Designing a minibinder for a Streptomyces polyisoprenoid-binding protein

This site on a Streptomyces polyisoprenoid-binding protein mixes greasy, polar and charged side chains, mostly along beta strands. How can a 90-residue minibinder cover the nonpolar patches without leaving nearby polar groups short of partners? All structures and binding outcomes here come from computer modelling, not measurement.

Target: MSISNDSTRVPPLAGLTGVYVIDPVHSTIGFSVRHAMITNVRGRFTAFEGLLKLDGSRPSRSEAYLSVQTGSLETGNGERDAHLTGPDFLDSSTFPLMSFRSTGCLDAGGGRFRVSGYLRIKDIELPIRLDLELGGASRDAAGNHRVGFEGSAVLRRADWGLDRNAGPAAGGALIDDKVKLILDVSAVRLNQALAA

Starting binder: MSRSDYLHGKMRARLRSGRVITADYVLLTNRVTRRGHLFIMTDDPDKDQLVLKDADGEELPLHRNPTGANADLNADDLEQQIAILERQNR

Predicted structure:
Amino acid sequence: MSISNDSTRVPPLAGLTGVYVIDPVHSTIGFSVRHAMITNVRGRFTAFEGLLKLDGSRPSRSEAYLSVQTGSLETGNGERDAHLTGPDFLDSSTFPLMSFRSTGCLDAGGGRFRVSGYLRIKDIELPIRLDLELGGASRDAAGNHRVGFEGSAVLRRADWGLDRNAGPAAGGALIDDKVKLILDVSAVRLNQALAA
Amino acid sequence: MSRSDYLHGKMRARLRSGRVITADYVLLTNRVTRRGHLFIMTDDPDKDQLVLKDADGEELPLHRNPTGANADLNADDLEQQIAILERQNR
């Protein structure tokens, strides 16, 4: 496989400096976990807020924040969703939010970034690394500057105390400790100039 | 219709020294949960000294980052911050 020199030579965030609010209508905060070693159970959170601060001159100074409403979890099965948001798992009545805040950003070339930060689930906050790729930038029909990123990470549920299975309602099958986060983020640039 | 919204603009923010600075902010809000998240962004060299008060007048916990600070806001703190920011940015 070869990579075009043009793509590796263009600064990946050139012209994209700014503060961007994640657009939840055009974004997906998803996850996937192996069930019974043969299928993936997929889910998503439908309510979240986030912010990206992109630095076009020094992409490594870029920052990201995401806050997710844990009660907005959907896996396509109401009984499973109620269990996963209940006291044995996310306990969303006690912990309505999970959050990620970045602490560093490594420019991995080719529009790819490794974003280090802390993920809080329930009362446990641990370091993780997100692998992000710039999908593109454009102006929308209203004239807003937009950026898109695809992202992923792998987590171990036990690290956040989520090591109980989904319970009898999940059919009693083995649920993998590994959870893959799958992120598709569209964000809109704010017009936040200092006093002109 | 919208499950979340935001405000942004300039704010006056206090440092522990008592000095007041002007900073940029973004306040993310959610009408369903009635919670918010405030980002404060500034180039001021003393930004690690930022202090905010919660609705009870106690120091609001801030997460520090390279561009400033941010905070999770419960419903009372969010209402207070919205009122303050609206007065500052009429």
């Amino acid at each position: 496989m070869s990579i075009s020199n043009d793509s590796t030579r263009v600064p990946p965030l050139a012209g994209l400096t700014g503060v961007y609010v994640i657009d939840p209508v055009h974004s997906t905060i998803g996850f996937s976990v192996r069930h019974a070693m043969i299928t993936n159970v997929r889910g998503r959170f439908t309510a979240f807020e986030g912010l990206l601060k992109l630095d076009g001159s020094r992409p490594s100074r870029s920052e990201a924040y995401l806050s997710v409403q844990t009660g907005s979890l959907e896996t396509g099965n109401g009984e499973r969703d109620a269990h996963l948001t209940g006291p044995d798992f996310l306990d969303s009545s006690t912990f309505p939010l999970m959050s990620f805040r970045s602490t560093g950003c490594l420019d991995a070339g080719g529009g790819r970034f490794r974003v280090s930060g802390y993920l809080r689930i329930k009362d446990i906050e641990l370091p993780i690394r997100l692998d992000l790729e710039l999908g593109g930038a454009s102006r929308d029909a209203a004239g807003n500057h937009r950026v898109g990123f695809e992202g992923s990470a792998v987590l171990r549920r036990a690290d956040w105390g989520l090591d109980r299975n989904a319970g009898p309602a999940a059919g009693g099958a083995l649920i993998d400790d590994k959870v893959k986060l799958i992120l598709d983020v569209s964000a809109v640039r704010l017009n936040q100039a200092l006093a002109a | 219709m919208s499950r979340s919204d935001y405000l942004h603009g300039k704010m006056r923010a206090r440092l522990r020294s008592g000095r007041v600075i002007t900073a940029d902010y973004v306040l993310l809000t959610n009408r369903v949960t009635r919670r918010g998240h405030l980002f404060i962004m500034t180039d001021d060299p003393d930004k690690d000294q930022l202090v905010l008060k919660d609705a009870d007048g106690e120091e609001l916990p801030l997460h520090r980052n390279p561009t400033g600070a941010n905070a999770d806001l419960n419903a009372d703190d969010l209402e207070q911050q919205i009122a303050i920011l609206e007065r500052q940015n009429r």

Each step mutates the best design so far and is compared with it. Residues belong to the binder unless marked as the target's.

Q: What happens with Tyr25His and Leu28Asn, both in strand 3?

A: Predicted affinity decreases sharply, and the pair is dropped. Leu28 rests against target Gly50, while Tyr25 has no steady partner. A polar amide may suit that close fit poorly, but the variant cannot be placed reliably.

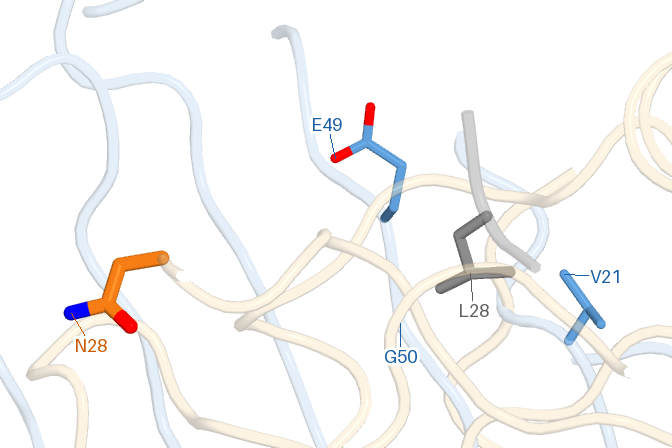
Leu28Asn overlaid on the earlier pose near target Val21, Glu49 and Gly50, with the old side chain gray, the new orange and target residues blue. Only one of the repeated predictions is pictured each time, with dashes for its possible hydrogen bonds; some don't hold up in repeat predictions, and the text doesn't count them.

Q: How about Asn30Leu in strand 3 with Phe39Leu in strand 4?

A: This variant is predicted to bind far more weakly and is discarded. Its pose is uncertain, but leucine can supply neither Asn30's hydrogen bonds to target Glu49 and Gln69 nor Phe39's ring against target Leu51 and Tyr65. Either loss could matter.

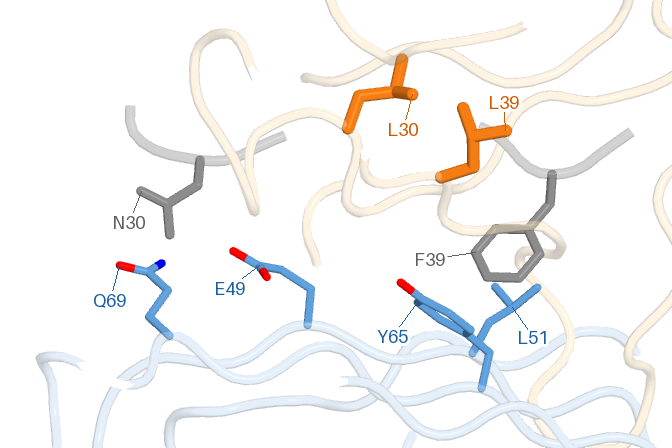
Asn30Leu and Phe39Leu overlaid on the earlier pose, with target Glu49, Leu51, Tyr65 and Gln69.

Q: What does the loop mutation Thr33Asn do?

A: Predicted binding is essentially unchanged, so threonine stays. Contact with target Gln69 gives way to a light brush with target Pro96 and Leu97, while Pro66 reaches target Glu63, apparently an even trade.

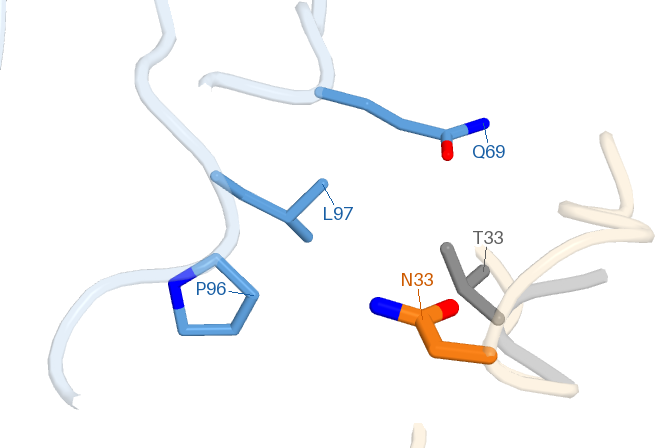
Thr33Asn beside target Gln69, Pro96 and Leu97.

Q: And Arg3Met, in a loop near the amino terminus?

A: Predicted affinity holds about level, and the mutation is not kept. Neither side chain steadily touches the target, although the binder shifts and His63 gains a hydrogen bond to target Arg101.

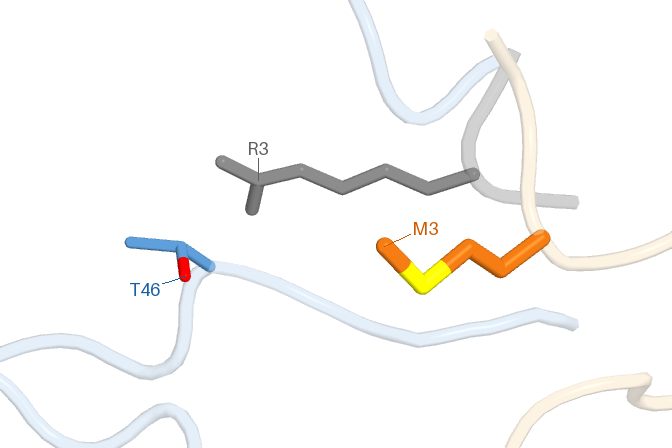
Arg3Met with target Thr46.

Q: What follows from Lys10Val in strand 2 plus Thr29Ser in strand 3?

A: Predicted binding is reduced, so both are dropped. Lys10 has no steady contact, Thr29 only grazes target Glu49, and no dependable pose emerges afterward. The contacts leave this loss unexplained.

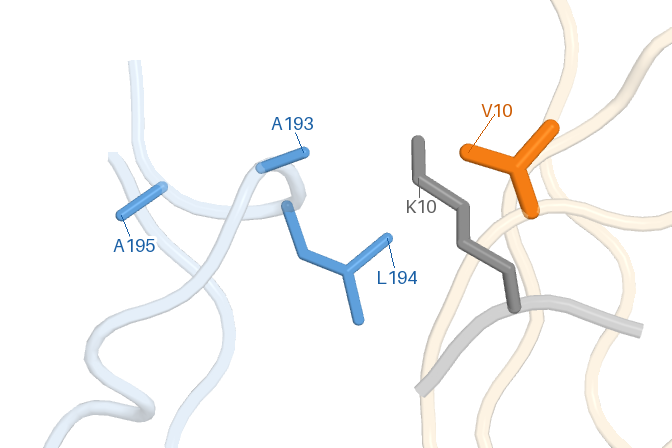
Lys10Val near target Ala193, Leu194 and Ala195.

Q: How does Phe39Ile in strand 4 fare alongside the loop mutation Thr67Asp?

A: Predicted affinity decreases greatly, and neither is retained. Phe39 lies against target Leu51 and Tyr65, while Thr67 touches target Lys53 and hydrogen-bonds to target Glu63 through side chain and backbone. Aspartate might repel that glutamate, and isoleucine might fit worse than a flat ring, but the new arrangement is uncertain.

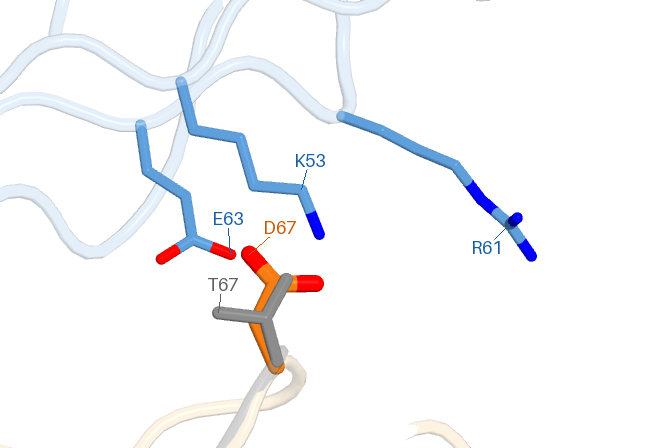
Thr67Asp overlaid on the earlier pose, with target Lys53, Arg61 and Glu63.

Q: What about Thr29Ile in strand 3 with Met41Phe in strand 4?

A: The variant is predicted to bind more tightly and becomes the best design so far. Position 29 loses its faint touch on target Glu49. Met41 contacts target Val19, whereas Phe41 leans on target Lys53. A ring may suit lysine's long hydrocarbon stem, though this step cannot separate the two mutations.

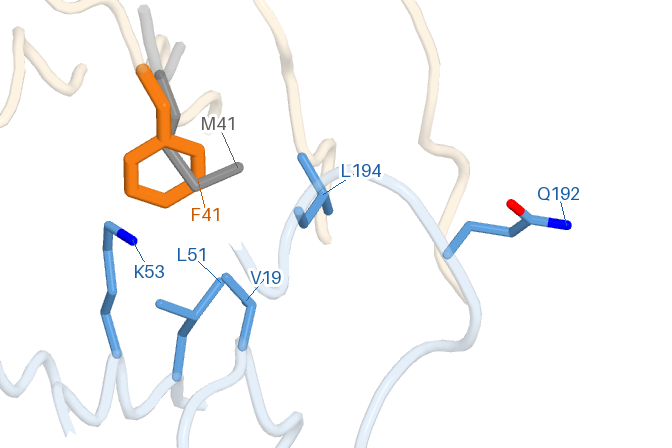
Met41Phe among target Val19, Leu51, Lys53, Gln192 and Leu194.

Q: What is the effect of the loop mutation Thr67Arg?

A: Predicted binding is reduced, so Thr67 remains. Arginine still touches target Glu63 but loses threonine's hydrogen bonds to it. It also brings positive charge near target Lys53 and Arg61, probably adding repulsion.

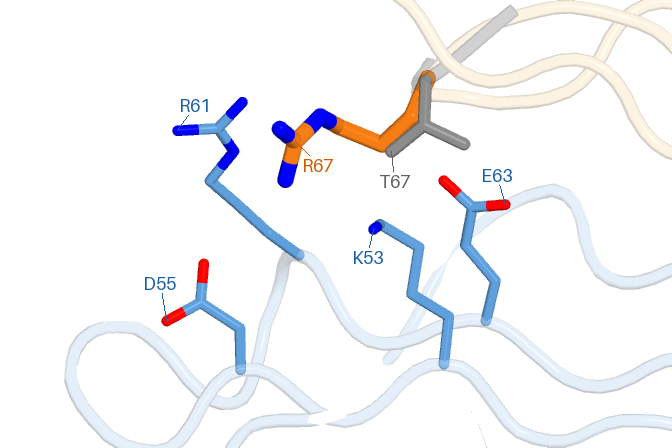
Thr67Arg with target Lys53, Asp55, Arg61 and Glu63.

Q: Where does Phe41Gly, in strand 4, lead?

A: Predicted affinity decreases steeply, and phenylalanine stays. Glycine has no side chain to lay against target Lys53, and the binder's placement becomes unclear. Both lost packing and a floppier strand are plausible causes.

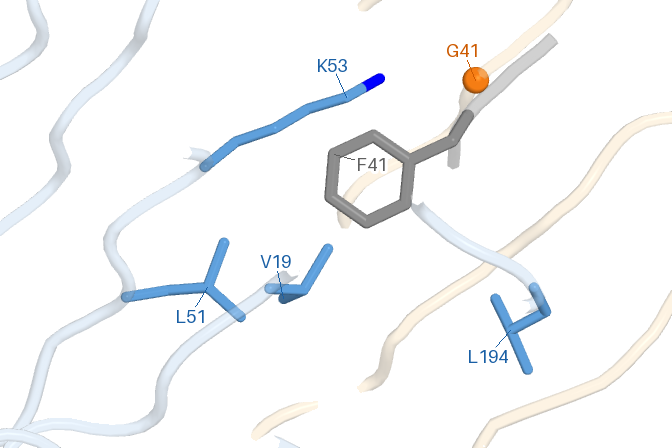
Phe41Gly near target Val19, Leu51, Lys53 and Leu194.

Q: What comes of Leu28Ala in strand 3 with His63Asn in a loop?

A: The design is predicted to bind much more weakly and is set aside. The pose shifts, and Ala28 touches target Glu49 where leucine covers target Val21 and Gly50. Asn63 still meets target Arg101 but lacks histidine's hydrogen bond. Either smaller side chain may fall short of its partners.

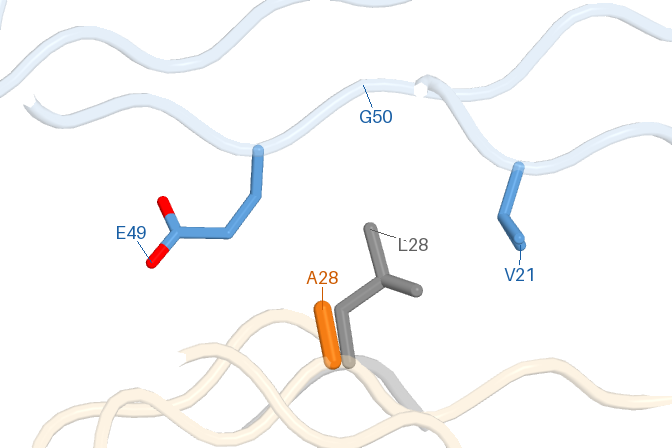
Leu28Ala with target Val21, Glu49 and Gly50.

Q: How does Ala83Pro, in helix 1, turn out?

A: Predicted affinity increases, and the mutation is carried forward. Neither residue has a steady target contact, so the interface offers no explanation. Proline usually disrupts helices, which makes this result hard to generalize.

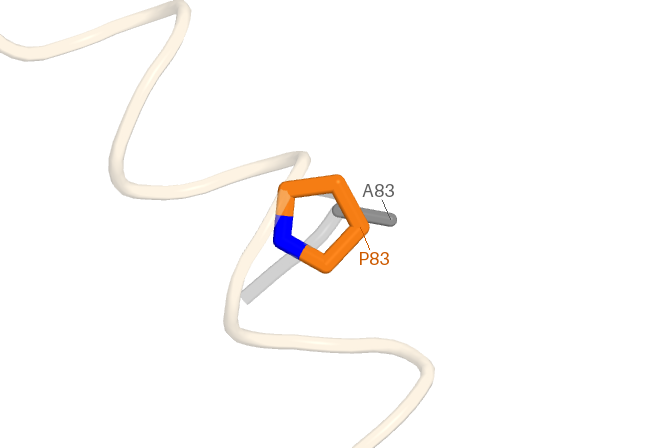
Ala83Pro, with no target residue close enough to draw.

Q: What about the loop mutation Asn65Ser?

A: Predicted binding is about the same, and Asn65 stays. Serine swaps packing against target Glu63 for a hydrogen bond to it. Leu28 also reaches target Glu49, and Thr33 target Pro96, so added contacts need not bring a gain.

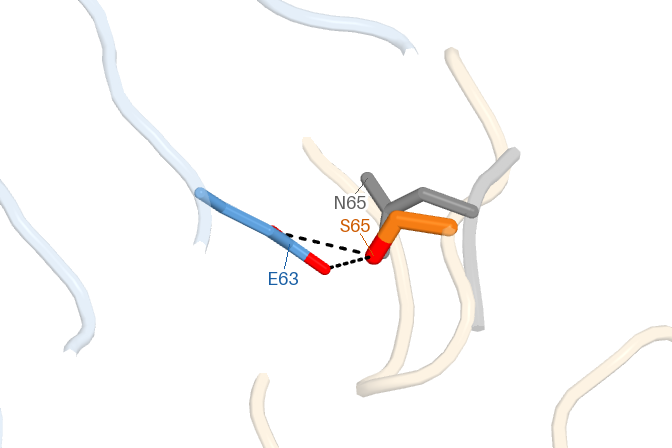
Asn65Ser beside target Glu63.

Q: What results from His8Ser in strand 1 and Asn30Pro in strand 3?

A: Predicted affinity decreases, and the pair is dropped. Serine loses histidine's contacts with target Leu190 and Leu194. Proline still touches target Glu49 but forfeits the hydrogen bonds to it and to target Gln69. These losses seem to outweigh contacts gained by Leu28 and Asn65.

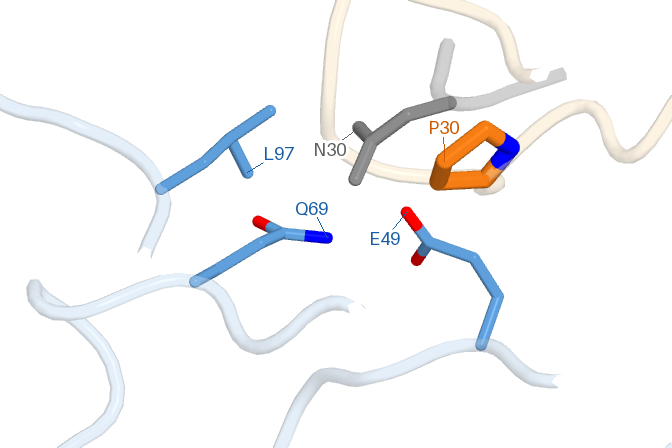
Asn30Pro with target Glu49, Gln69 and Leu97.

Q: How does the binder respond to His37Gln in strand 4?

A: Predicted binding is greatly reduced, so histidine is retained. His37 both presses against and hydrogen-bonds to target Tyr65, whereas glutamine merely grazes target Ser67. The binder shifts: Asn65 takes up target Tyr65, but Leu28 loses it and Phe41 loses target Val19. A flexible amide apparently cannot replace the polar ring.

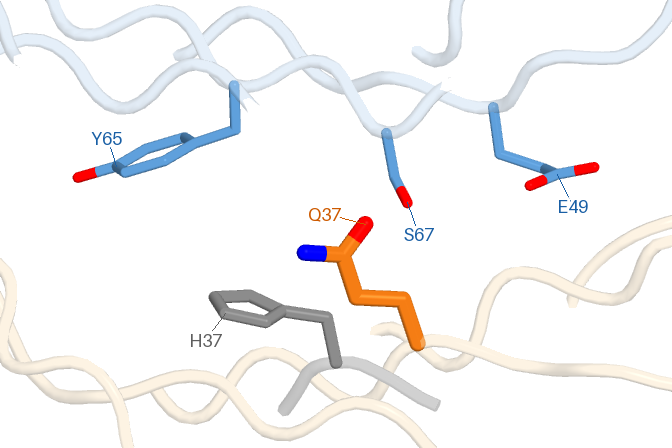
His37Gln near target Glu49, Tyr65 and Ser67.

Q: What does the loop mutation Thr33Val do?

A: The variant is predicted to bind far more tightly and becomes the best design so far. Threonine contacts target Gln69, while valine settles on target Pro96 and Leu97. Exchanging a hydroxyl for a methyl likely suits this nonpolar patch, which polar asparagine only brushes. Elsewhere, Ser4 gains a hydrogen bond to the backbone of target Ile22, while Val26 and Thr67 lose some packing.

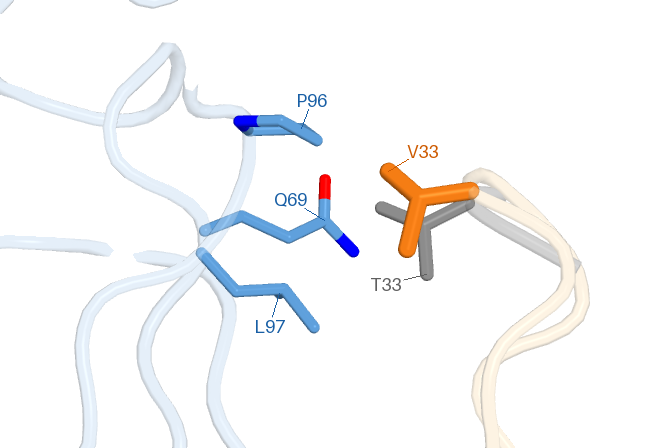
Thr33Val beside target Gln69, Pro96 and Leu97.

Q: What happens with Arg3Ser in a loop and His8Thr in strand 1?

A: Predicted binding is reduced, and neither is kept. Position 3 loses a faint touch on target Pro24, and Thr8 only skims target Leu190, Gln192 and Leu194. Losing histidine's firmer contact with those leucines is a plausible cause, though it is not isolated.

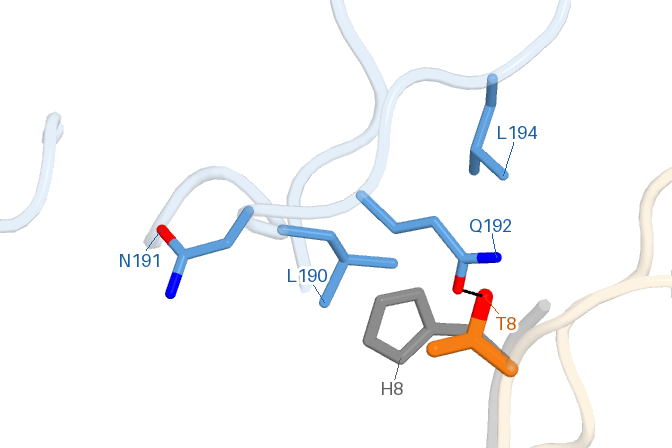
His8Thr with target Leu190, Asn191, Gln192 and Leu194.

The best design overall carries Thr29Ile, Thr33Val, Met41Phe and Ala83Pro. Its interface is modelled with confidence, and it is predicted to bind far more tightly than the start.

Final binder: MSRSDYLHGKMRARLRSGRVITADYVLLINRVVRRGHLFIFTDDPDKDQLVLKDADGEELPLHRNPTGANADLNADDLEQQIPILERQNR

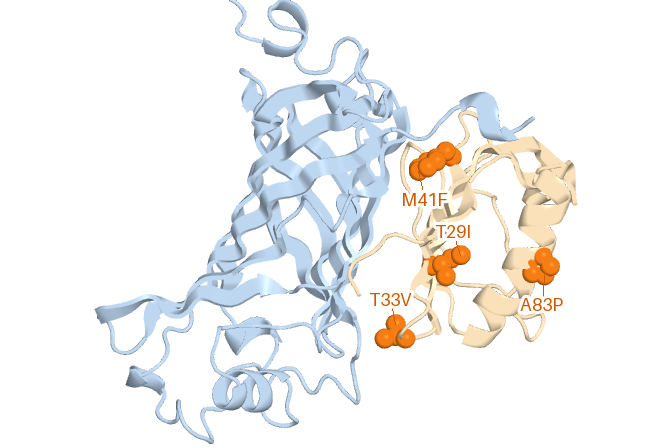
The final complex, with the target pale blue, the binder pale orange and side chains that differ from the start as orange spheres.

The predictions favor nonpolar side chains on this target's greasy patches and well-placed hydrogen bonds between them. Single mutations give the clearest support for Val33 on target Pro96 and Leu97, a bulky Phe41 against target Val19, Leu51 and Lys53, the polar ring of His37 at target Tyr65, and a small, neutral Thr67 bonding to target Glu63. Pro83 is also favored, for reasons the contacts do not reveal.

Paired mutations suggest, less firmly, keeping nonpolar Leu28 over target Gly50, aromatic Phe39 against target Leu51 and Tyr65, and the Asn30 amide at target Glu49 and Gln69. The same holds for His8 on target Leu190 and Leu194, and His63 at target Arg101. The predictions argue against shrinking the packing side chains, removing those hydrogen-bonding groups, or putting positive charge beside target Lys53 and Arg61.